# Fitting a nanobody to a helical site on a Lysobacter histidine kinase

A protein surface that mixes greasy and charged side chains poses two problems at once. Methionine, valine and alanine favor close nonpolar packing, while arginine, glutamate and aspartate resist burial unless a polar partner replaces their water. The largely helical site on this target, a histidine kinase from Lysobacter, presents both kinds to a nanobody of 121 residues.

Target sequence: MSVPLDDATERQWRHGLRNELNVITMAVSTALAMLDHGAEPERIREHLKRAEAGCKRCRTMVMDPRDAAEHP

Starting nanobody: DVQLVESGGGLVQPGGSLRLSCAASGFTLSDATVGWFRQAPGKEREFIGAIVWKGGDAYYEVSEKGRFTISRDNSKNTLYLQMNSLRPEDTAVYYCAAVVYEGRDDPVMYWGQGTLVTVSS

All structures and binding outcomes here are computed, and none is measured. Numbering runs sequentially along each chain and follows no antibody scheme. Target residues are always labeled as such, and all others belong to the binder. Each candidate is built on the running best, initially the starting nanobody, which cannot be placed on the target with confidence.

## L29S and Y101N

Predicted affinity for the target improves after L29S and Y101N. The binder now takes a defined position, with N101 in CDR3 just brushing target R50 and S29 in CDR1 making no consistent contact. These sparse contacts do not explain the gain, and neither change can be credited alone. Both enter the running best.

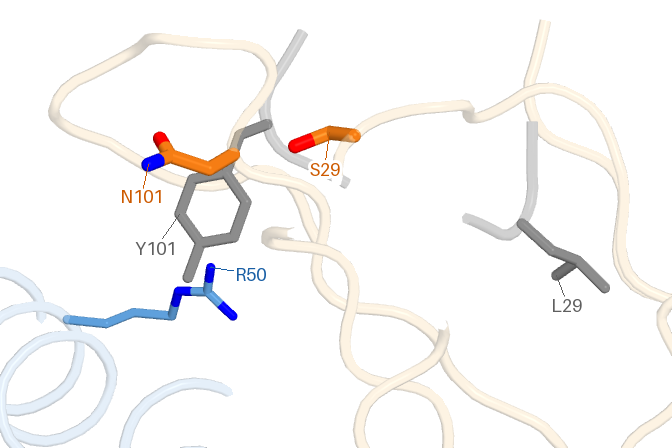
L29S and Y101N are shown with target R50, with old side chains in gray, new ones in orange and target residues in blue. Only one of the repeated predictions is pictured each time, with dashes for its possible hydrogen bonds; the text follows the consensus of the predictions, so the two can differ.

## T33N

Modeling suggests that, upon T33N, the binder loses affinity. T33 in CDR1 rests against target M26, whereas the asparagine variant has no reliable placement. Asparagine lacks threonine's methyl group and its branch next to the backbone, so it may fit a methionine less well. T33 stays.

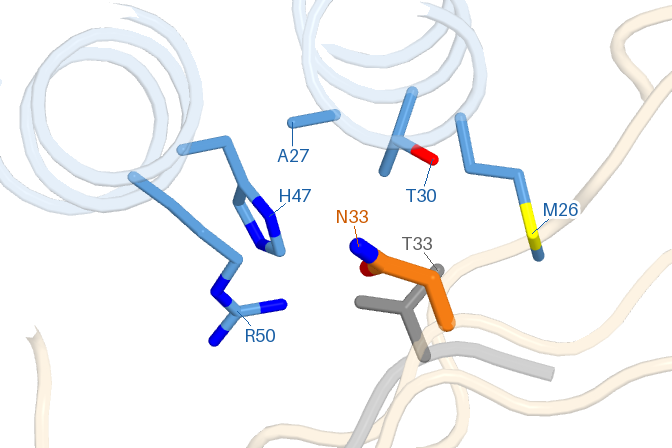
T33N is shown with target M26, A27, T30, H47 and R50.

## D31W

For D31W, the prediction is weaker binding than the running best. D31 in CDR1 lies near target E46, so removing its charge might relieve repulsion, yet the bound arrangement becomes uncertain. The large indole may fit poorly, or the aspartate may be useful beside target R50. The change is dropped.

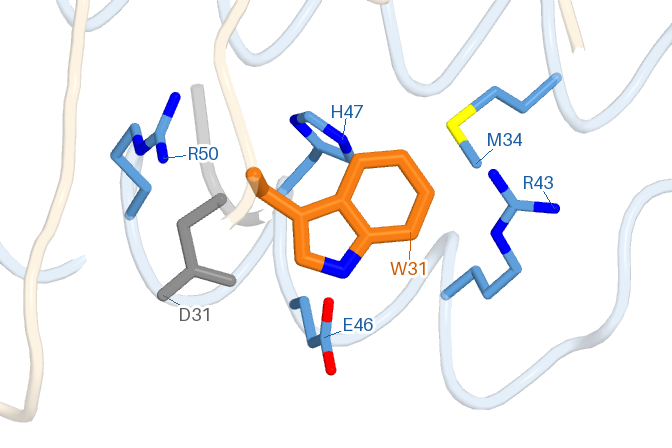
D31W is shown with target M34, R43, E46, H47 and R50.

## S30Q and T33N

After S30Q and T33N, the binder is expected to hold the target far more loosely than the running best does. S30 in CDR1 has no lasting contact, T33 lies against target M26, and the double variant has no dependable placement. The loss exceeds that of T33N alone, hinting that glutamine adds a cost in this setting. Neither is kept.

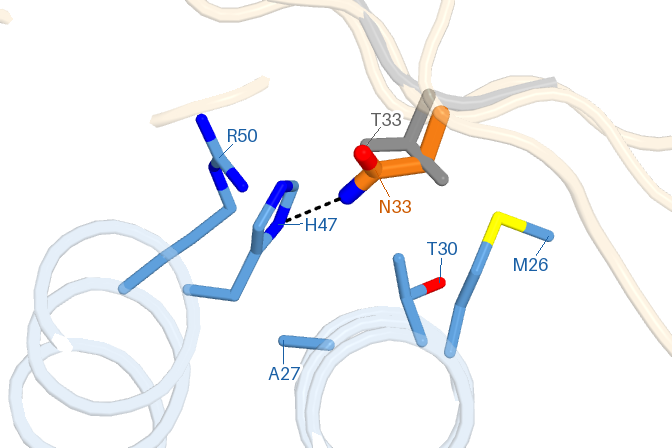
The T33N change is shown with target M26, A27, T30, H47 and R50.

## T33D and M109H

Together, T33D and M109H are predicted to be strongly affinity-reducing. In the running best, T33 meets target M26, and M109 in CDR3 lies across target N19, N22 and V23. The candidate yields no trustworthy complex. A charge beside methionine and a polar ring replacing a flexible nonpolar chain could each hurt, but their effects cannot be separated. Both are discarded.

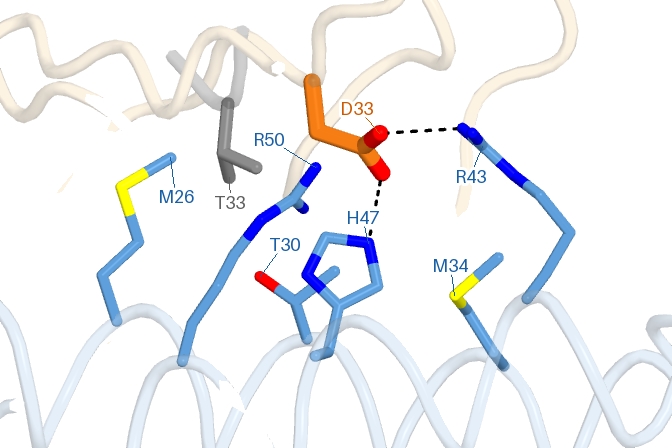
T33D is shown with target M26, T30, M34, R43, H47 and R50.

## A97I

Computed affinity falls sharply after A97I. A97, at the base of CDR3, only grazes target M26, and with isoleucine the binder has no clear docking position. A light contact need not mean spare room: three more carbons probably crowd the methionine or the binder's own neighboring residues. Alanine remains.

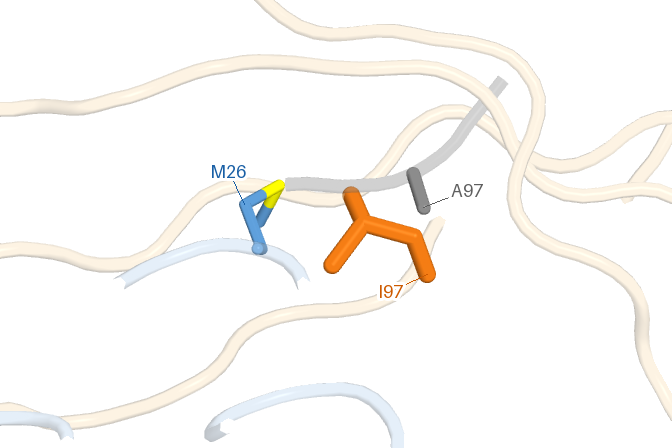
A97I is shown with target M26.

## D105W and D106Y

Modeling suggests that the binder loses affinity upon D105W and D106Y. Both CDR3 aspartates engage target R57, D105 through a backbone hydrogen bond and D106 through packing. With two aromatic rings in their place, the complex becomes uncertain. An acidic loop plausibly suits this arginine better, although the pair does not reveal which position matters more. Both aspartates stay.

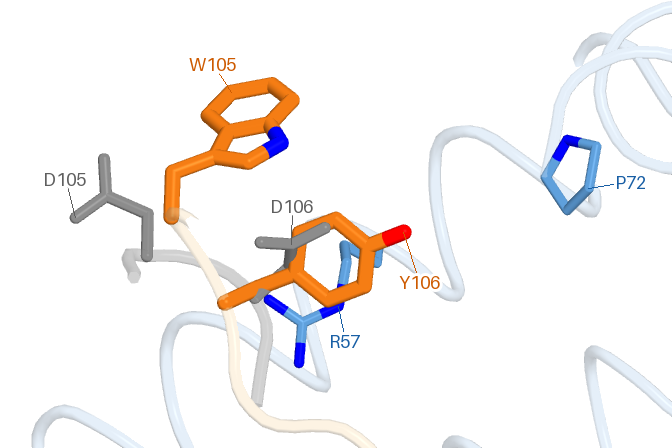
D105W and D106Y are shown with target R57 and P72.

## V99S

The predicted result for V99S is weakened binding. V99 in CDR3 nestles against target V23 and M26, while the serine variant cannot be positioned reliably. Serine offers less nonpolar surface and brings a hydroxyl, probably a poor trade against two greasy side chains. Valine is retained.

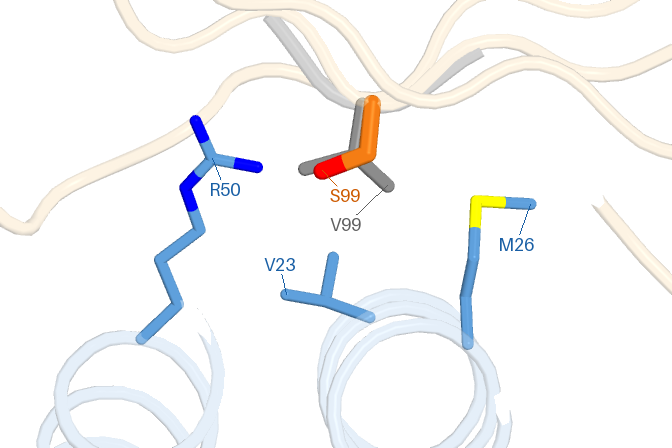
V99S is shown with target V23, M26 and R50.

## V34L

After V34L, the binder is predicted to hold the target more tightly than the running best does. V34 in CDR1 has no persistent contact, and leucine only skims target M26. Elsewhere, Y59 in CDR2 settles onto target A33, M34 and H37, while Y60 leaves target A33 and D105 loses its backbone hydrogen bond to target R57. The benefit may therefore be indirect, arising from how the binder sits. V34L joins the running best.

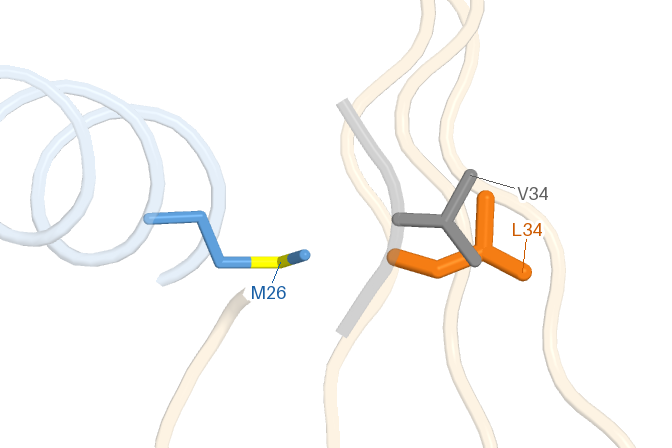
V34L is shown with target M26.

## V52R

In the modeled complex, V52R is a strongly affinity-reducing change. V52 in CDR2 lightly touches target T30, M34, R43 and H47, and arginine leaves no convincing bound arrangement. Crowding and repulsion from target R43 are both plausible causes. The candidate is set aside.

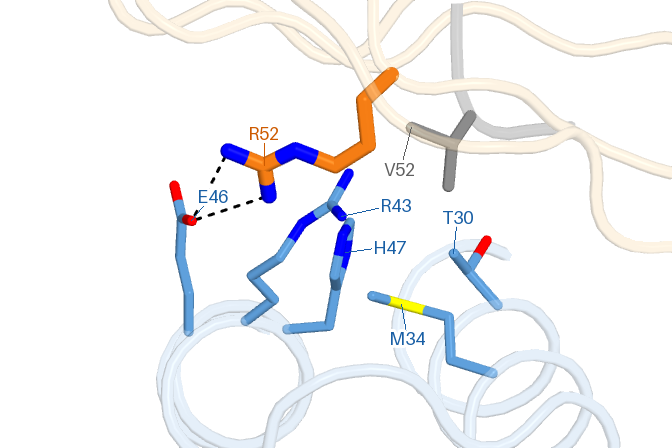
V52R is shown with target T30, M34, R43, E46 and H47.

## G56L

Predicted affinity is greatly reduced after G56L. Neither residue at this CDR2 position makes a steady target contact, yet the binder shifts. E44 loses its salt bridge with target R18, and Y59 comes off target A33 and M34. Glycine may permit a loop shape that leucine cannot easily adopt, with effects well beyond its own position. G56 stays.

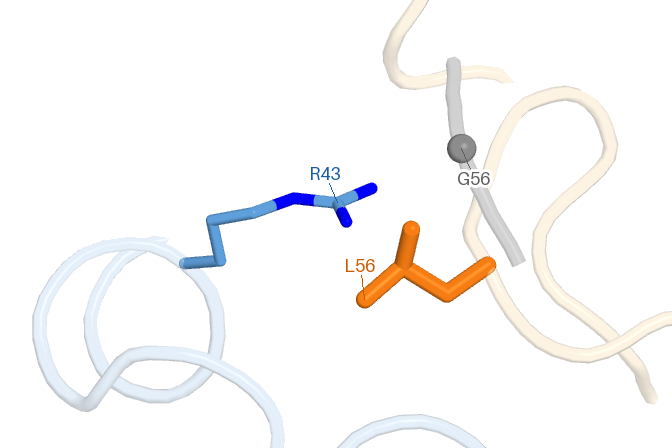
G56L is shown with target R43.

## P107Y

Modeling suggests that P107Y costs the binder affinity. P107 in CDR3 brushes target V23 and R57. Tyrosine instead leans on target R50, and M109 gains contact with target M26, but two salt bridges disappear: E44 with target R18, and D106 with target R57. The new packing apparently fails to repay those losses, or the loss of proline's rigidity. Proline is kept.

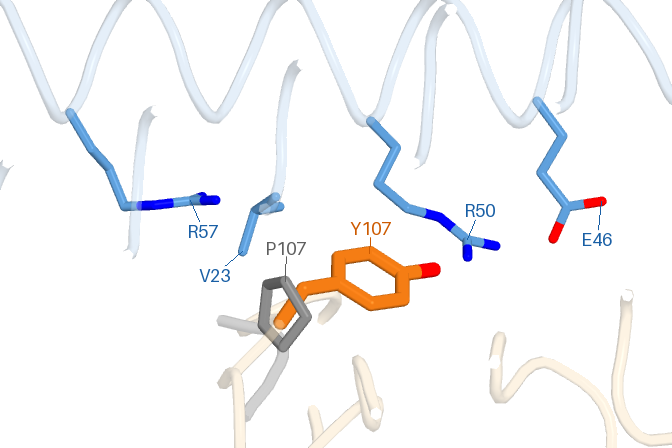
P107Y is shown with target V23, E46, R50 and R57.

## N101Y

For N101Y, the prediction is improved binding relative to the running best. Where asparagine scarcely reaches target R50, tyrosine packs against it, plausibly because an aromatic ring offers arginine a broad surface. M109 gains contact with target N19, although E44 loses its salt bridge with target R18.

The change is carried forward and restores the starting residue. A substitution accepted as half of a pair, as Y101N is earlier, need not be the best choice for its position.

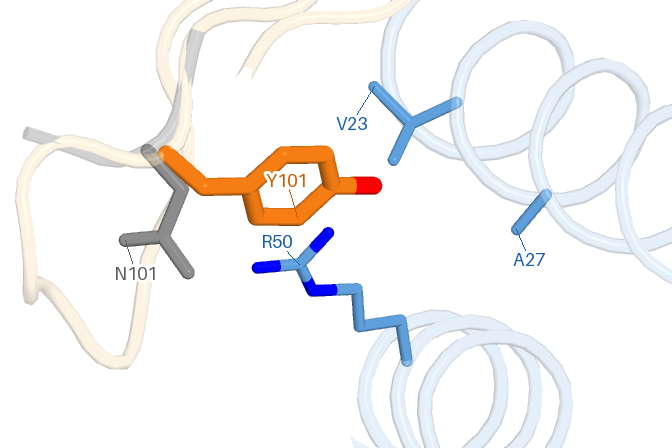
N101Y is shown with target V23, A27 and R50.

## G35L

After G35L, the binder is expected to grip the target far more loosely than the running best does. G35 in CDR1 makes only glancing contact with target M26, and the leucine variant has no reliable placement. The absence of a side chain may be what leaves room for the methionine. Glycine remains.

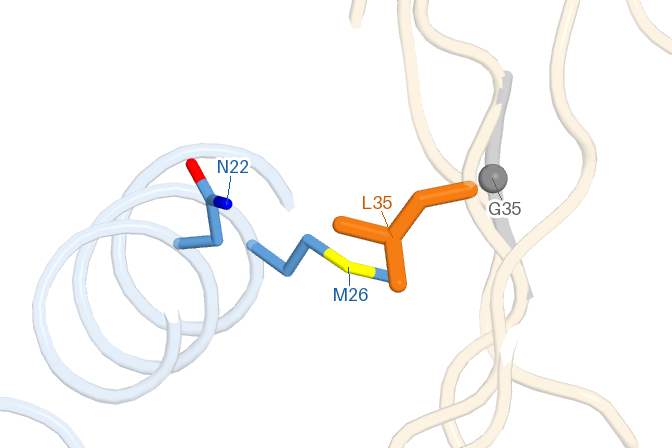
The G35L variant is laid onto the earlier design's pose, with target N22 and M26.

## L34I and G55Y

The combination of L34I and G55Y is computed to be strongly affinity-reducing. Isoleucine grazes target M26 much as leucine does. In CDR2, the backbone hydrogen bond from G55 to target R43 gives way to tyrosine packing on target M34 and H37.

Meanwhile, F47 loses target M26 and Y59 loses target H37, although E61 moves away from the like charge of target D36. The new ring may displace better contacts, but L34I could also contribute. Neither change is kept.

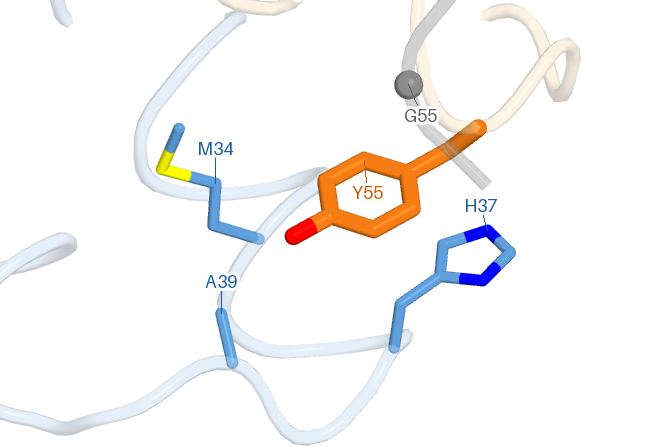
G55Y is shown with target M34, H37 and A39, with the old binder laid onto the new pose.

## A50P and V99Q

Predicted affinity declines after A50P and V99Q. A50 in CDR2 rests on target M26, whereas proline meets target S29 and T30. Q99 keeps valine's partners, target V23 and M26, but brings a polar amide to them.

P107 gains packing on target V23 and M109 on target M26, and E61 moves away from target D36. However, M109 leaves target N22 and W111 loses its hydrogen bond to target N19. Either change could account for the net loss, and both are dropped.

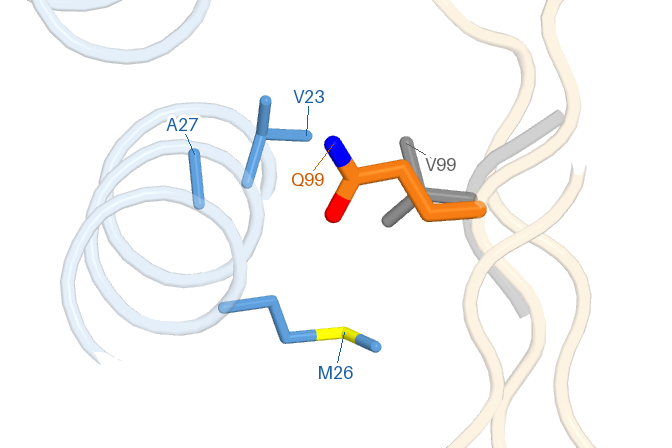
V99Q is shown with target V23, M26 and A27.

## G55D

Modeling suggests that, upon G55D, the binder loses affinity. A salt bridge replaces the backbone hydrogen bond to target R43. That arginine also gains a salt bridge from D57 and a hydrogen bond from Y59, while Y60 reaches target H37.

In the framework, however, F37 loses target N22, and F47 loses target T25 and M26. Attractive charge pairing at one edge seems to come at the expense of more valuable packing. G55 stays.

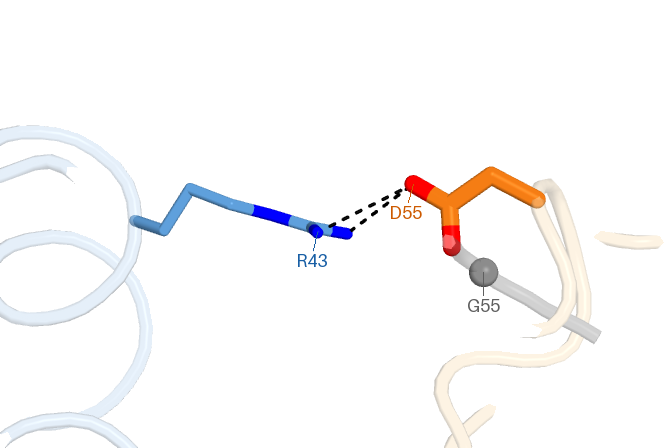
G55D is shown with target R43.

## G35V and Y101E

For G35V with Y101E, predicted binding is much weaker than that of the running best. G35 borders target M26 and Y101 lies against target R50, but the candidate has no credible docking position. Glutamate could in principle pair with the arginine, yet it gives up the ring, and valine may crowd the methionine. Their separate costs are unknown, and both are discarded.

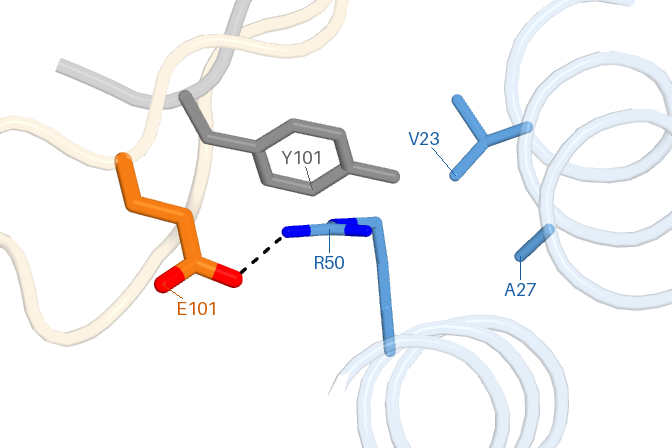
Y101E is shown with target V23, A27 and R50.

## T33V

After T33V, the binder is predicted to hold the target about as tightly as the running best does. Valine preserves the packing on target M26. Y60 takes up target A33 and H37 as Y59 releases them along with target M34. Valine resembles threonine in shape but has no hydroxyl, so a compact branched side chain seems to matter more here than hydrogen bonding. The running best keeps T33.

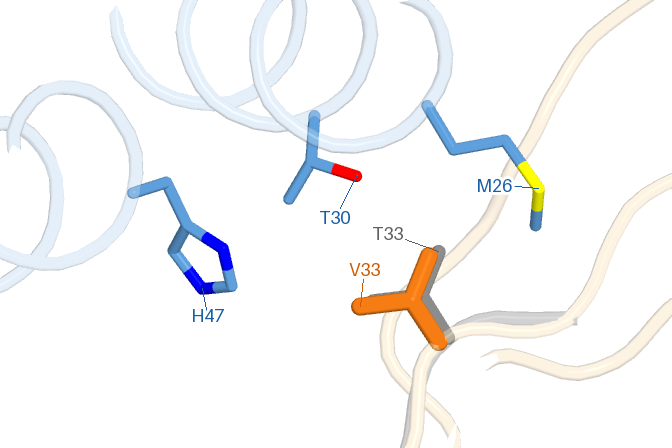
T33V is shown with target M26, T30 and H47.

## What this target wants from a binder

The overall best design carries L29S and V34L, with position 101 back to tyrosine. It is predicted to bind far better than the start, with moderate confidence in the modeled interface.

Final nanobody: DVQLVESGGGLVQPGGSLRLSCAASGFTSSDATLGWFRQAPGKEREFIGAIVWKGGDAYYEVSEKGRFTISRDNSKNTLYLQMNSLRPEDTAVYYCAAVVYEGRDDPVMYWGQGTLVTVSS

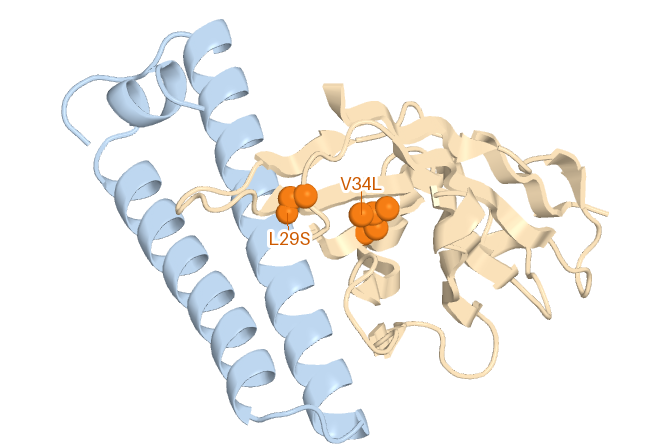
The final complex shows the target in pale blue and the binder in pale orange, with the side chains changed by L29S and V34L as orange spheres.

The predictions favor a snug, mostly nonpolar cradle for target M26, formed by T33, F37, F47, A50 and V99. They prefer a small branched residue at 33, either threonine or valine, and a nonpolar one at 99. Nearby, G35 and A97 are best left small. Serine at 29 and leucine at 34 accompany the predicted gain while making little direct contact, so they probably act through the binder's shape.

Around this center, M109 covers target N19, N22 and V23, W111 hydrogen-bonds to target N19, and Y59 spreads over target A33, M34, H37 and A39. Each of three arginines has its own partners: target R43 takes the G55 backbone, target R50 takes the Y101 ring and a salt bridge from D31, and target R57 takes the D105 backbone, a salt bridge from D106 and packing from P107.

The predictions disfavor bulk or added polarity around target M26, arginine at 52, large rings at 31 or in the 105 to 107 stretch, and the tested replacements of glycines 55 and 56. Above all, they favor preserving the central packing over adding a peripheral contact that disturbs it.